A binder for this site has to cover hydrophobic side chains on neighbouring helices while accommodating the charged and polar groups around them. The target is a KEOPS complex Pcc1-like subunit from unclassified Candidatus Nanohaloarchaea, and the binder is a nanobody. All structures and effects on binding described here are computed, not measured.

Target sequence: MKSEVKIETRQPESLKQILDQSLETSGPVKHRLTQNKESVTVNTETETLGQLRGCTDTVFRLATLSKKILER

Starting nanobody: EVQLLESGGGEVQPGGSLRLSCAASGFLVSEAFMSWYRQAPGKQREWVSVILPNGATNYAESVKGRFTISRDNAKNTLYLQMSSLRAEDTAVYYCVRLTYDENGYYGSVYEYWGQGTLVTVKP

Predicted starting complex, target first:
Amino acid sequence: MKSEVKIETRQPESLKQILDQSLETSGPVKHRLTQNKESVTVNTETETLGQLRGCTDTVFRLATLSKKILER
Amino acid sequence: EVQLLESGGGEVQPGGSLRLSCAASGFLVSEAFMSWYRQAPGKQREWVSVILPNGATNYAESVKGRFTISRDNAKNTLYLQMSSLRAEDTAVYYCVRLTYDENGYYGSVYEYWGQGTLVTVKP
């Protein structure tokens, strides 16, 4: 099961570092972060759809928090 | 009731050092995303640094290598050690707690701001 979340930002390096430090890998859950010029992409892979929903929800919440930190 | 009380601001010479403190109550700094922001006269507020619940730190590029964010969990206090200060560091510095509601809508981020402490770096 896979999701991809693209997060637009003026500070992609800082956003990637905060997300790397905040997202945890547990058992079958894998997060891969890719930095681009004006964005960070989070690719999440899980075994079940329920895990994917929960992990992707965490990505949305942490990304929202991180963007408010960096862009305020 | 969340309260944040900054102190340690003042006047300093270029190249000097200053340590800001933020005494927190109503929550544990060890469990929060804690940040420093600053606002220079006539400018927009800008992010300076953050410390995560797990103790990891991150810095704006303009202060990296000169400023150190830290905390004392026993005193429930956040710090910003500033070194090699420059005129452009002159600003009001704010201690900020950021949190989200795990049971609320996406994008529900709550910000709790201190009153700020003035740092003036003389030319």

Numbering is sequential along each chain, not by an antibody scheme. Mutations are always in the binder, and residues in three-letter form are the target's unless stated otherwise. Each variant is built on and compared with the template, the best design so far.

## Variant 1: position 107

Glycine 107 to lysine changes a CDR3 residue that only grazes the target's Thr64. The variant scores below the template and is dropped. No reliable pose emerges, so any reason is tentative: the loop may need glycine's flexibility, or nearby Arg61 may repel the lysine.

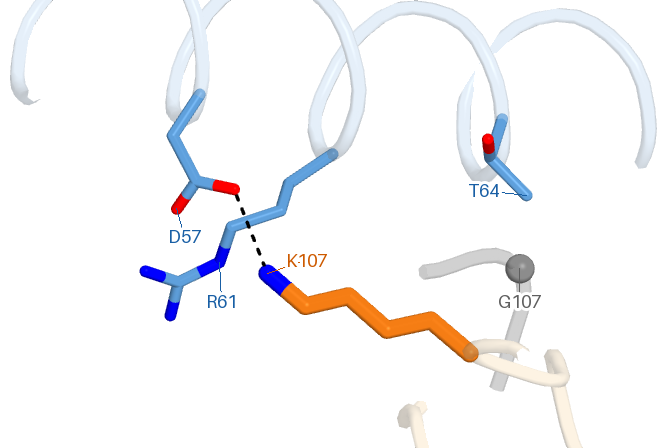
Glycine 107 to lysine, with the old residue in gray, the new in orange, and target Asp57, Arg61 and Thr64 in blue. The close-ups each come from a single predicted structure, whose polar contacts are dashed; only those that persist from model to model count as bonds in the text.

## Variant 2: positions 98 and 106

Leucine 98 to methionine comes with tyrosine 106 to proline, both in CDR3. The leucine rests on Ile69, while the tyrosine hydrogen-bonds to Asp57 and lies against it, Phe60 and Arg61. The modelled interaction gets much stronger, and this becomes the template.

Methionine reaches Lys68, Ile69 and Arg72, proline makes no lasting contact, and CDR2 gains hydrogen bonds to Ser14 and Gln21. Flexible methionine may suit the hydrocarbon stems of lysine and arginine, and proline may stiffen the loop, but their contributions cannot be separated.

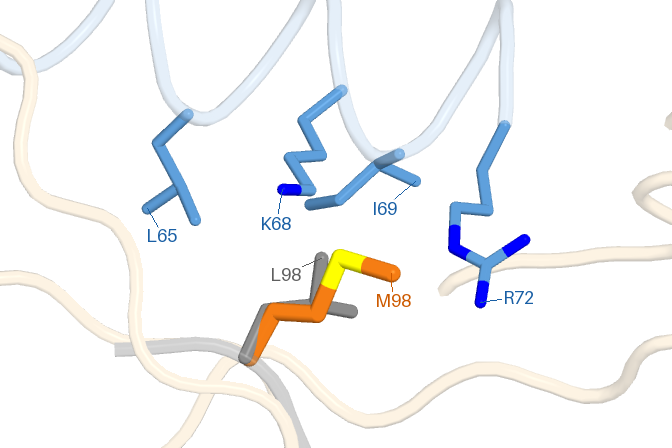
Leucine 98 to methionine, beside target Leu65, Lys68, Ile69 and Arg72.

## Variant 3: position 111

Glutamate 111 to arginine reverses the charge of a CDR3 residue that forms salt bridges with Lys68 and Arg72. This variant falls far behind in the prediction, so glutamate stays. The complex cannot be placed confidently, probably because attraction to two positive side chains has become repulsion.

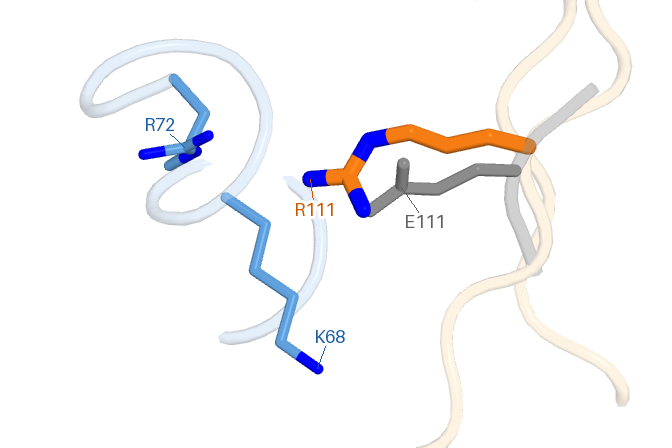
Glutamate 111 to arginine, with target Lys68 and Arg72.

## Variant 4: position 58

In CDR2, asparagine 58 to aspartate alters a side chain that hydrogen-bonds to Ser14 and Gln17. The result scores far below the template and is discarded. Its pose is uncertain, but aspartate lacks the amide's hydrogen-bond donor, and partly burying its charge may be costly.

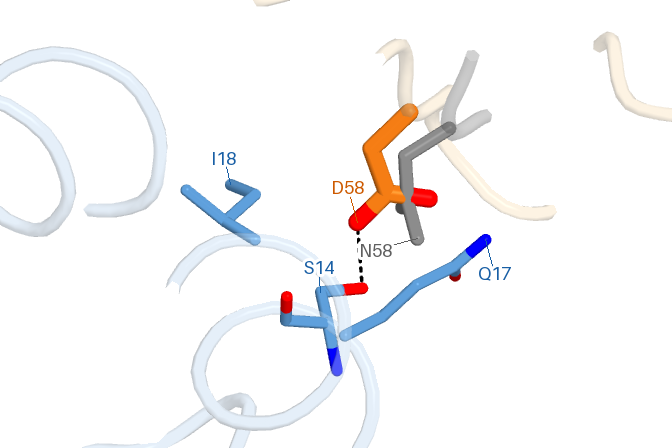
Asparagine 58 to aspartate, near target Ser14, Gln17 and Ile18.

## Variant 5: position 33

Phenylalanine 33 to methionine replaces a CDR1 ring lying against Leu65 and Ile69. In silico, the variant underperforms badly and is not kept. Methionine touches the same pair, but binder Asn54 loses its bond to the Gln21 backbone and binder Val109 leaves Thr64. A rigid ring may seat the nanobody better than a flexible chain.

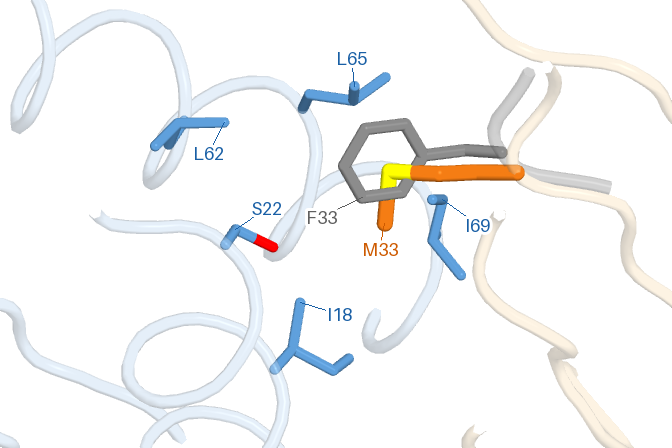
Phenylalanine 33 to methionine, among target Ile18, Ser22, Leu62, Leu65 and Ile69.

## Variant 6: position 102

Glutamate 102 to asparagine neutralizes a CDR3 residue in marginal contact with Arg61. The prediction hardly moves, and the template stands. A backbone hydrogen bond to Arg61 appears, but seems to add little.

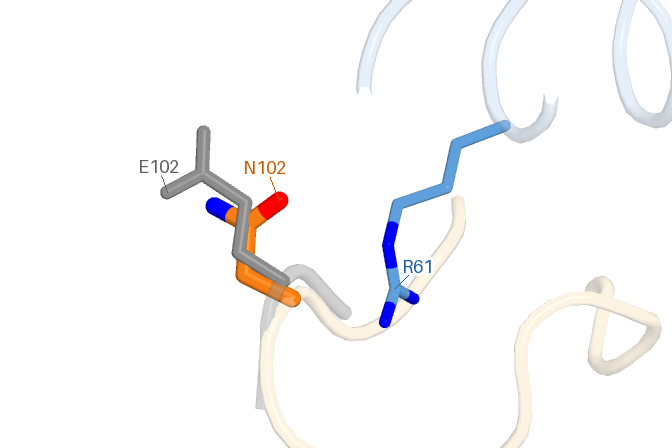
Glutamate 102 to asparagine, next to target Arg61.

## Variant 7: position 54

Asparagine 54 to serine shortens a CDR2 residue that hydrogen-bonds to both the backbone and side chain of Gln21. The variant comes out ahead in the prediction and is carried forward. Serine keeps only the side-chain bond, so the contacts do not explain the gain; perhaps a smaller residue fits the loop more easily.

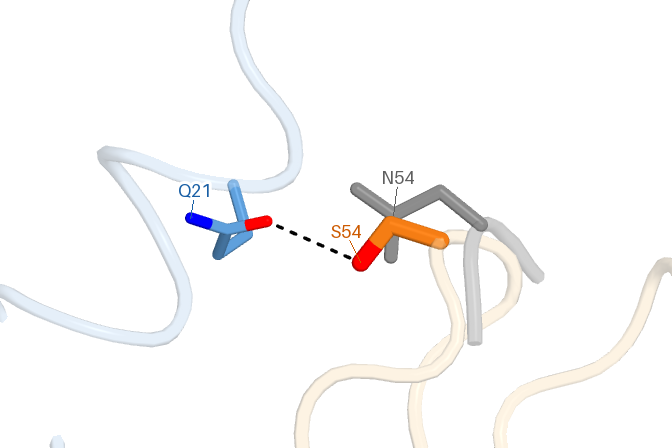
Asparagine 54 to serine, with target Gln21.

## Variant 8: position 33

Phenylalanine 33 to tryptophan enlarges the ring that meets Leu65 and Ile69. The modelled interaction gets much weaker, and phenylalanine remains. Tryptophan additionally reaches Ile18, Ser22 and Leu62, but CDR2 loses hydrogen bonds to Gln21 and Gln17. Its bulk may displace that loop, at a cost the extra contacts cannot repay.

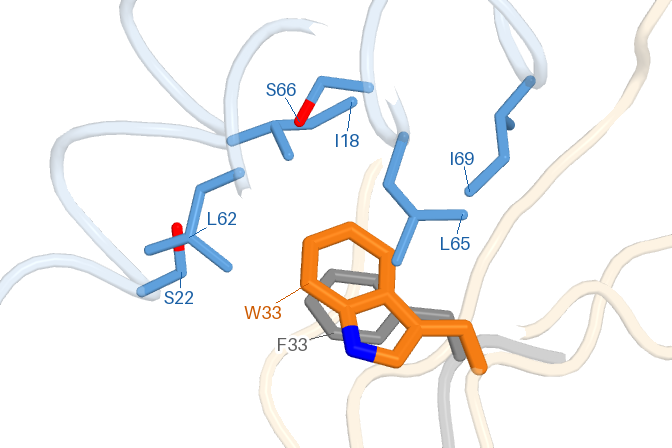
Phenylalanine 33 to tryptophan, among target Ile18, Ser22, Leu62, Leu65, Ser66 and Ile69.

## Variant 9: positions 58 and 102

Asparagine 58 to valine is paired with glutamate 102 to glutamine. The asparagine hydrogen-bonds to Ser14 and Gln17, and the glutamate skims Arg61. This pair outperforms the template in silico and replaces it.

Valine sits against Ser14 and Gln17, binder Val50 gains contact with Ile18, and a backbone bond links glutamine to Arg61, although binder Thr57 loses one to Gln17. Compact nonpolar packing may be what helps, since a similar Arg61 bond did little in variant 6, but neither mutation is tested alone.

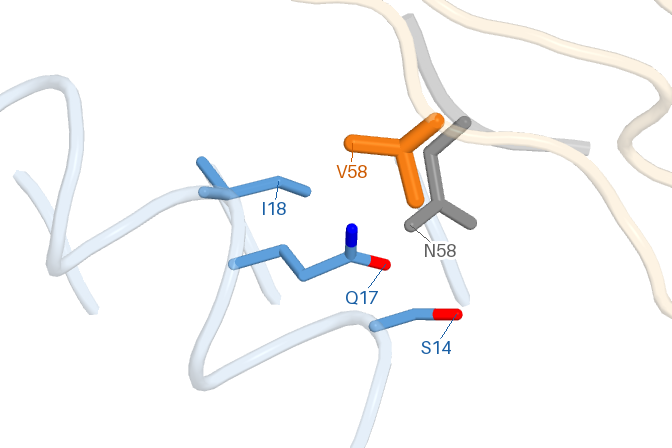
Asparagine 58 to valine, beside target Ser14, Gln17 and Ile18.

## Variant 10: positions 98 and 105

Methionine 98 to glutamate accompanies tyrosine 105 to tryptophan. The methionine spans Lys68, Ile69 and Arg72, whereas the tyrosine scarcely meets Arg61. The variant scores below the template, and neither mutation is kept. Glutamate retains Ile69 and forms a salt bridge with Arg72, and tryptophan gains a backbone bond to Arg61. These polar gains may not offset the lost packing.

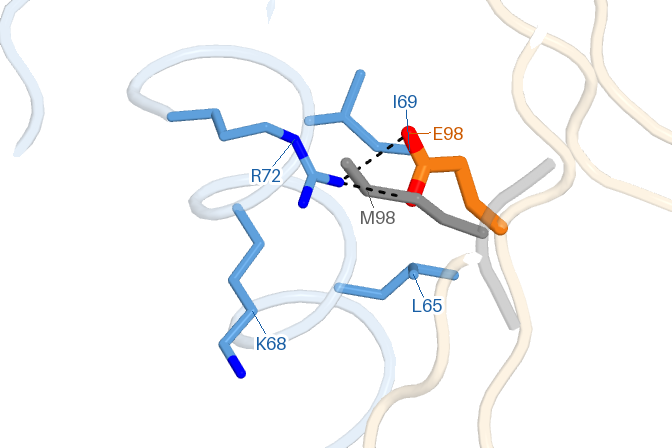
Methionine 98 to glutamate, with target Leu65, Lys68, Ile69 and Arg72.

## Variant 11: position 107

Glycine 107 to arginine adds a long side chain where the binder brushes Thr64. The modelled interaction weakens, so glycine stays. Arginine makes the same faint contact, which explains little. As with lysine, positive charge or reduced backbone freedom could be responsible.

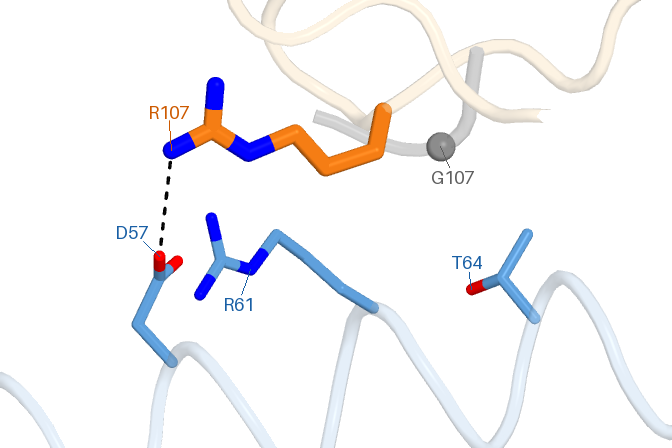
Glycine 107 to arginine, near target Asp57, Arg61 and Thr64.

## Variant 12: position 106

Proline 106 to isoleucine changes a residue that only just reaches Arg61. The two designs come out about level in the prediction, and the template is retained. Isoleucine lies against Phe60 and Arg61 without evident benefit, suggesting that neither this packing nor proline's ring is essential.

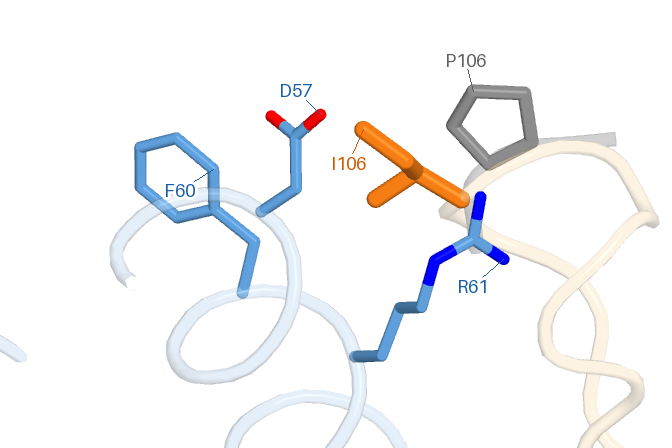
Proline 106 to isoleucine, with target Asp57, Phe60 and Arg61.

## Variant 13: positions 58 and 102

Valine 58 to histidine is combined with glutamine 102 to glutamate. The valine contacts Ser14 and Gln17, and the glutamine has a backbone bond to Arg61. The combination scores far below the template and is set aside.

Histidine hydrogen-bonds to Gln17 and touches Ile18, which loses its contact with binder Val50. The backbone bond from position 102 also disappears. Crowding by the histidine ring is plausible, though glutamate may share the responsibility.

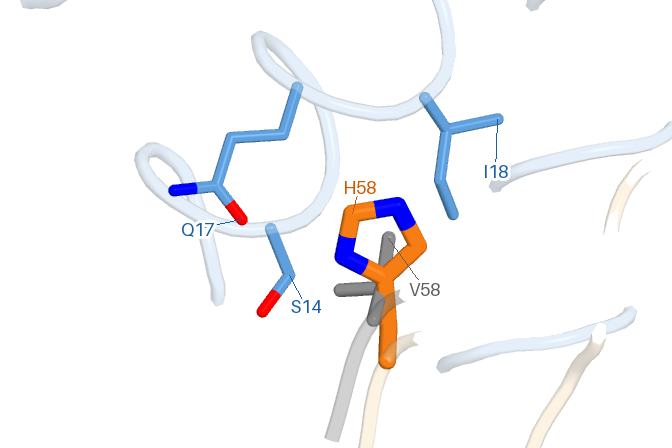
Valine 58 to histidine, beside target Ser14, Gln17 and Ile18.

## Variant 14: positions 98 and 99

Methionine 98 to tyrosine and threonine 99 to methionine alter adjacent residues. The first covers Lys68, Ile69 and Arg72, and the second grazes Leu65. The variant underperforms in silico and is dropped.

Tyrosine meets Leu65 and Ile69, while the new methionine finds no stable partner. Binder Glu111 loses its salt bridge to Lys68 and its packing against Lys68 and Arg72, so the pair may disturb this charged patch.

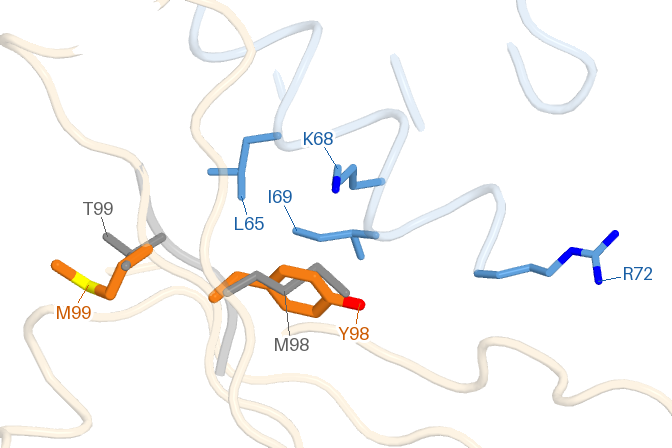
Methionine 98 to tyrosine and threonine 99 to methionine, with target Leu65, Lys68, Ile69 and Arg72.

## Variant 15: positions 54 and 98

Serine 54 to asparagine and methionine 98 to leucine restore two starting residues. In this template, serine touches Gln21 only lightly, and methionine lies across Lys68, Ile69 and Arg72. The variant comes out behind in the prediction and is not adopted.

Asparagine regains its bonds to Gln21, but leucine reaches only Ile69, and binder Trp113 loses Arg72. Variant 7 already favors serine, so leucine's share of the loss is uncertain.

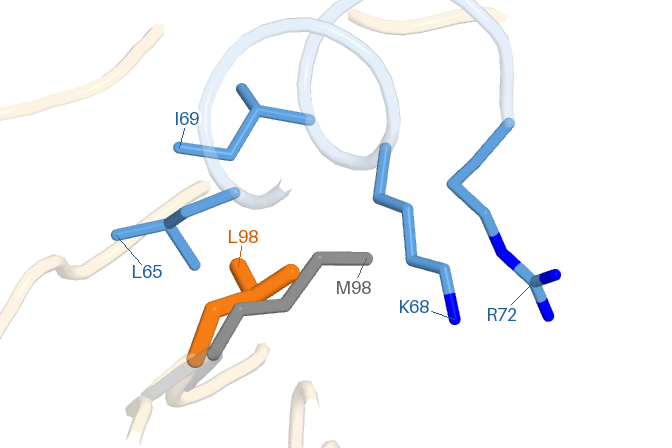
Methionine 98 to leucine, near target Leu65, Lys68, Ile69 and Arg72.

## Variant 16: position 59

Tyrosine 59 to arginine changes a CDR2 residue in glancing contact with Ser14. The modelled interaction is essentially unchanged, and tyrosine stays. Arginine is just as peripheral, which probably explains the tolerance.

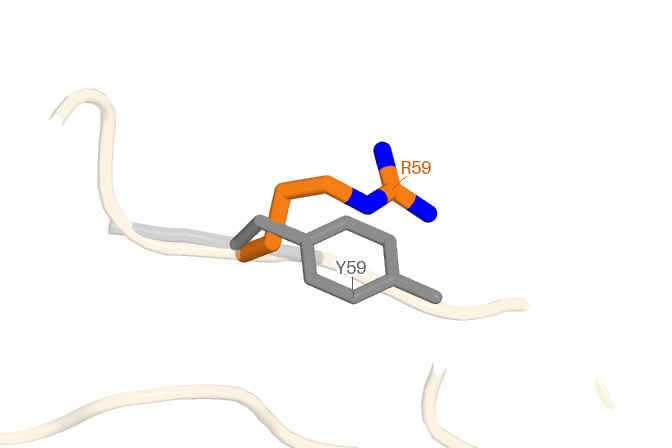
Tyrosine 59 to arginine, with no target residue close enough to draw.

## What the predictions favor

The best design is variant 9, which scores far above the start. It carries binder Ser54, Val58, Met98, Gln102 and Pro106.

Final sequence: EVQLLESGGGEVQPGGSLRLSCAASGFLVSEAFMSWYRQAPGKQREWVSVILPSGATVYAESVKGRFTISRDNAKNTLYLQMSSLRAEDTAVYYCVRMTYDQNGYPGSVYEYWGQGTLVTVKP

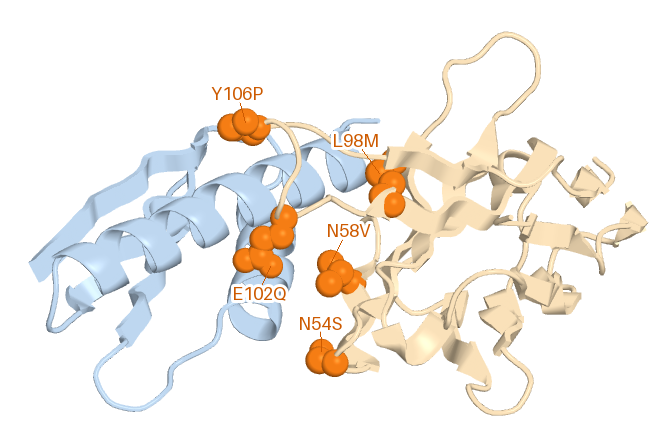
The final complex, with the target pale blue, the binder pale orange, and side chains that differ from the start as orange spheres.

The predictions favor well-fitted hydrophobic cover over the target's Leu65 and Ile69, with binder Phe33 strongly preferred to methionine or tryptophan. Next to it, the target's Lys68 and Arg72 suit a negative charge at binder position 111 and, judging from paired mutations, a flexible nonpolar chain at 98. Along the helix bearing Ser14 to Gln21, compact residues fare best: serine at binder position 54 and probably valine at 58.

Binder positions 59, 102 and 106 tolerate the single substitutions tried. The predictions argue against arginine at 111, lysine or arginine at 107, and aspartate at 58, and less directly against histidine at 58 and glutamate or tyrosine at 98. Above all, they discourage adding contacts at the expense of the packing and polar bonds already in place.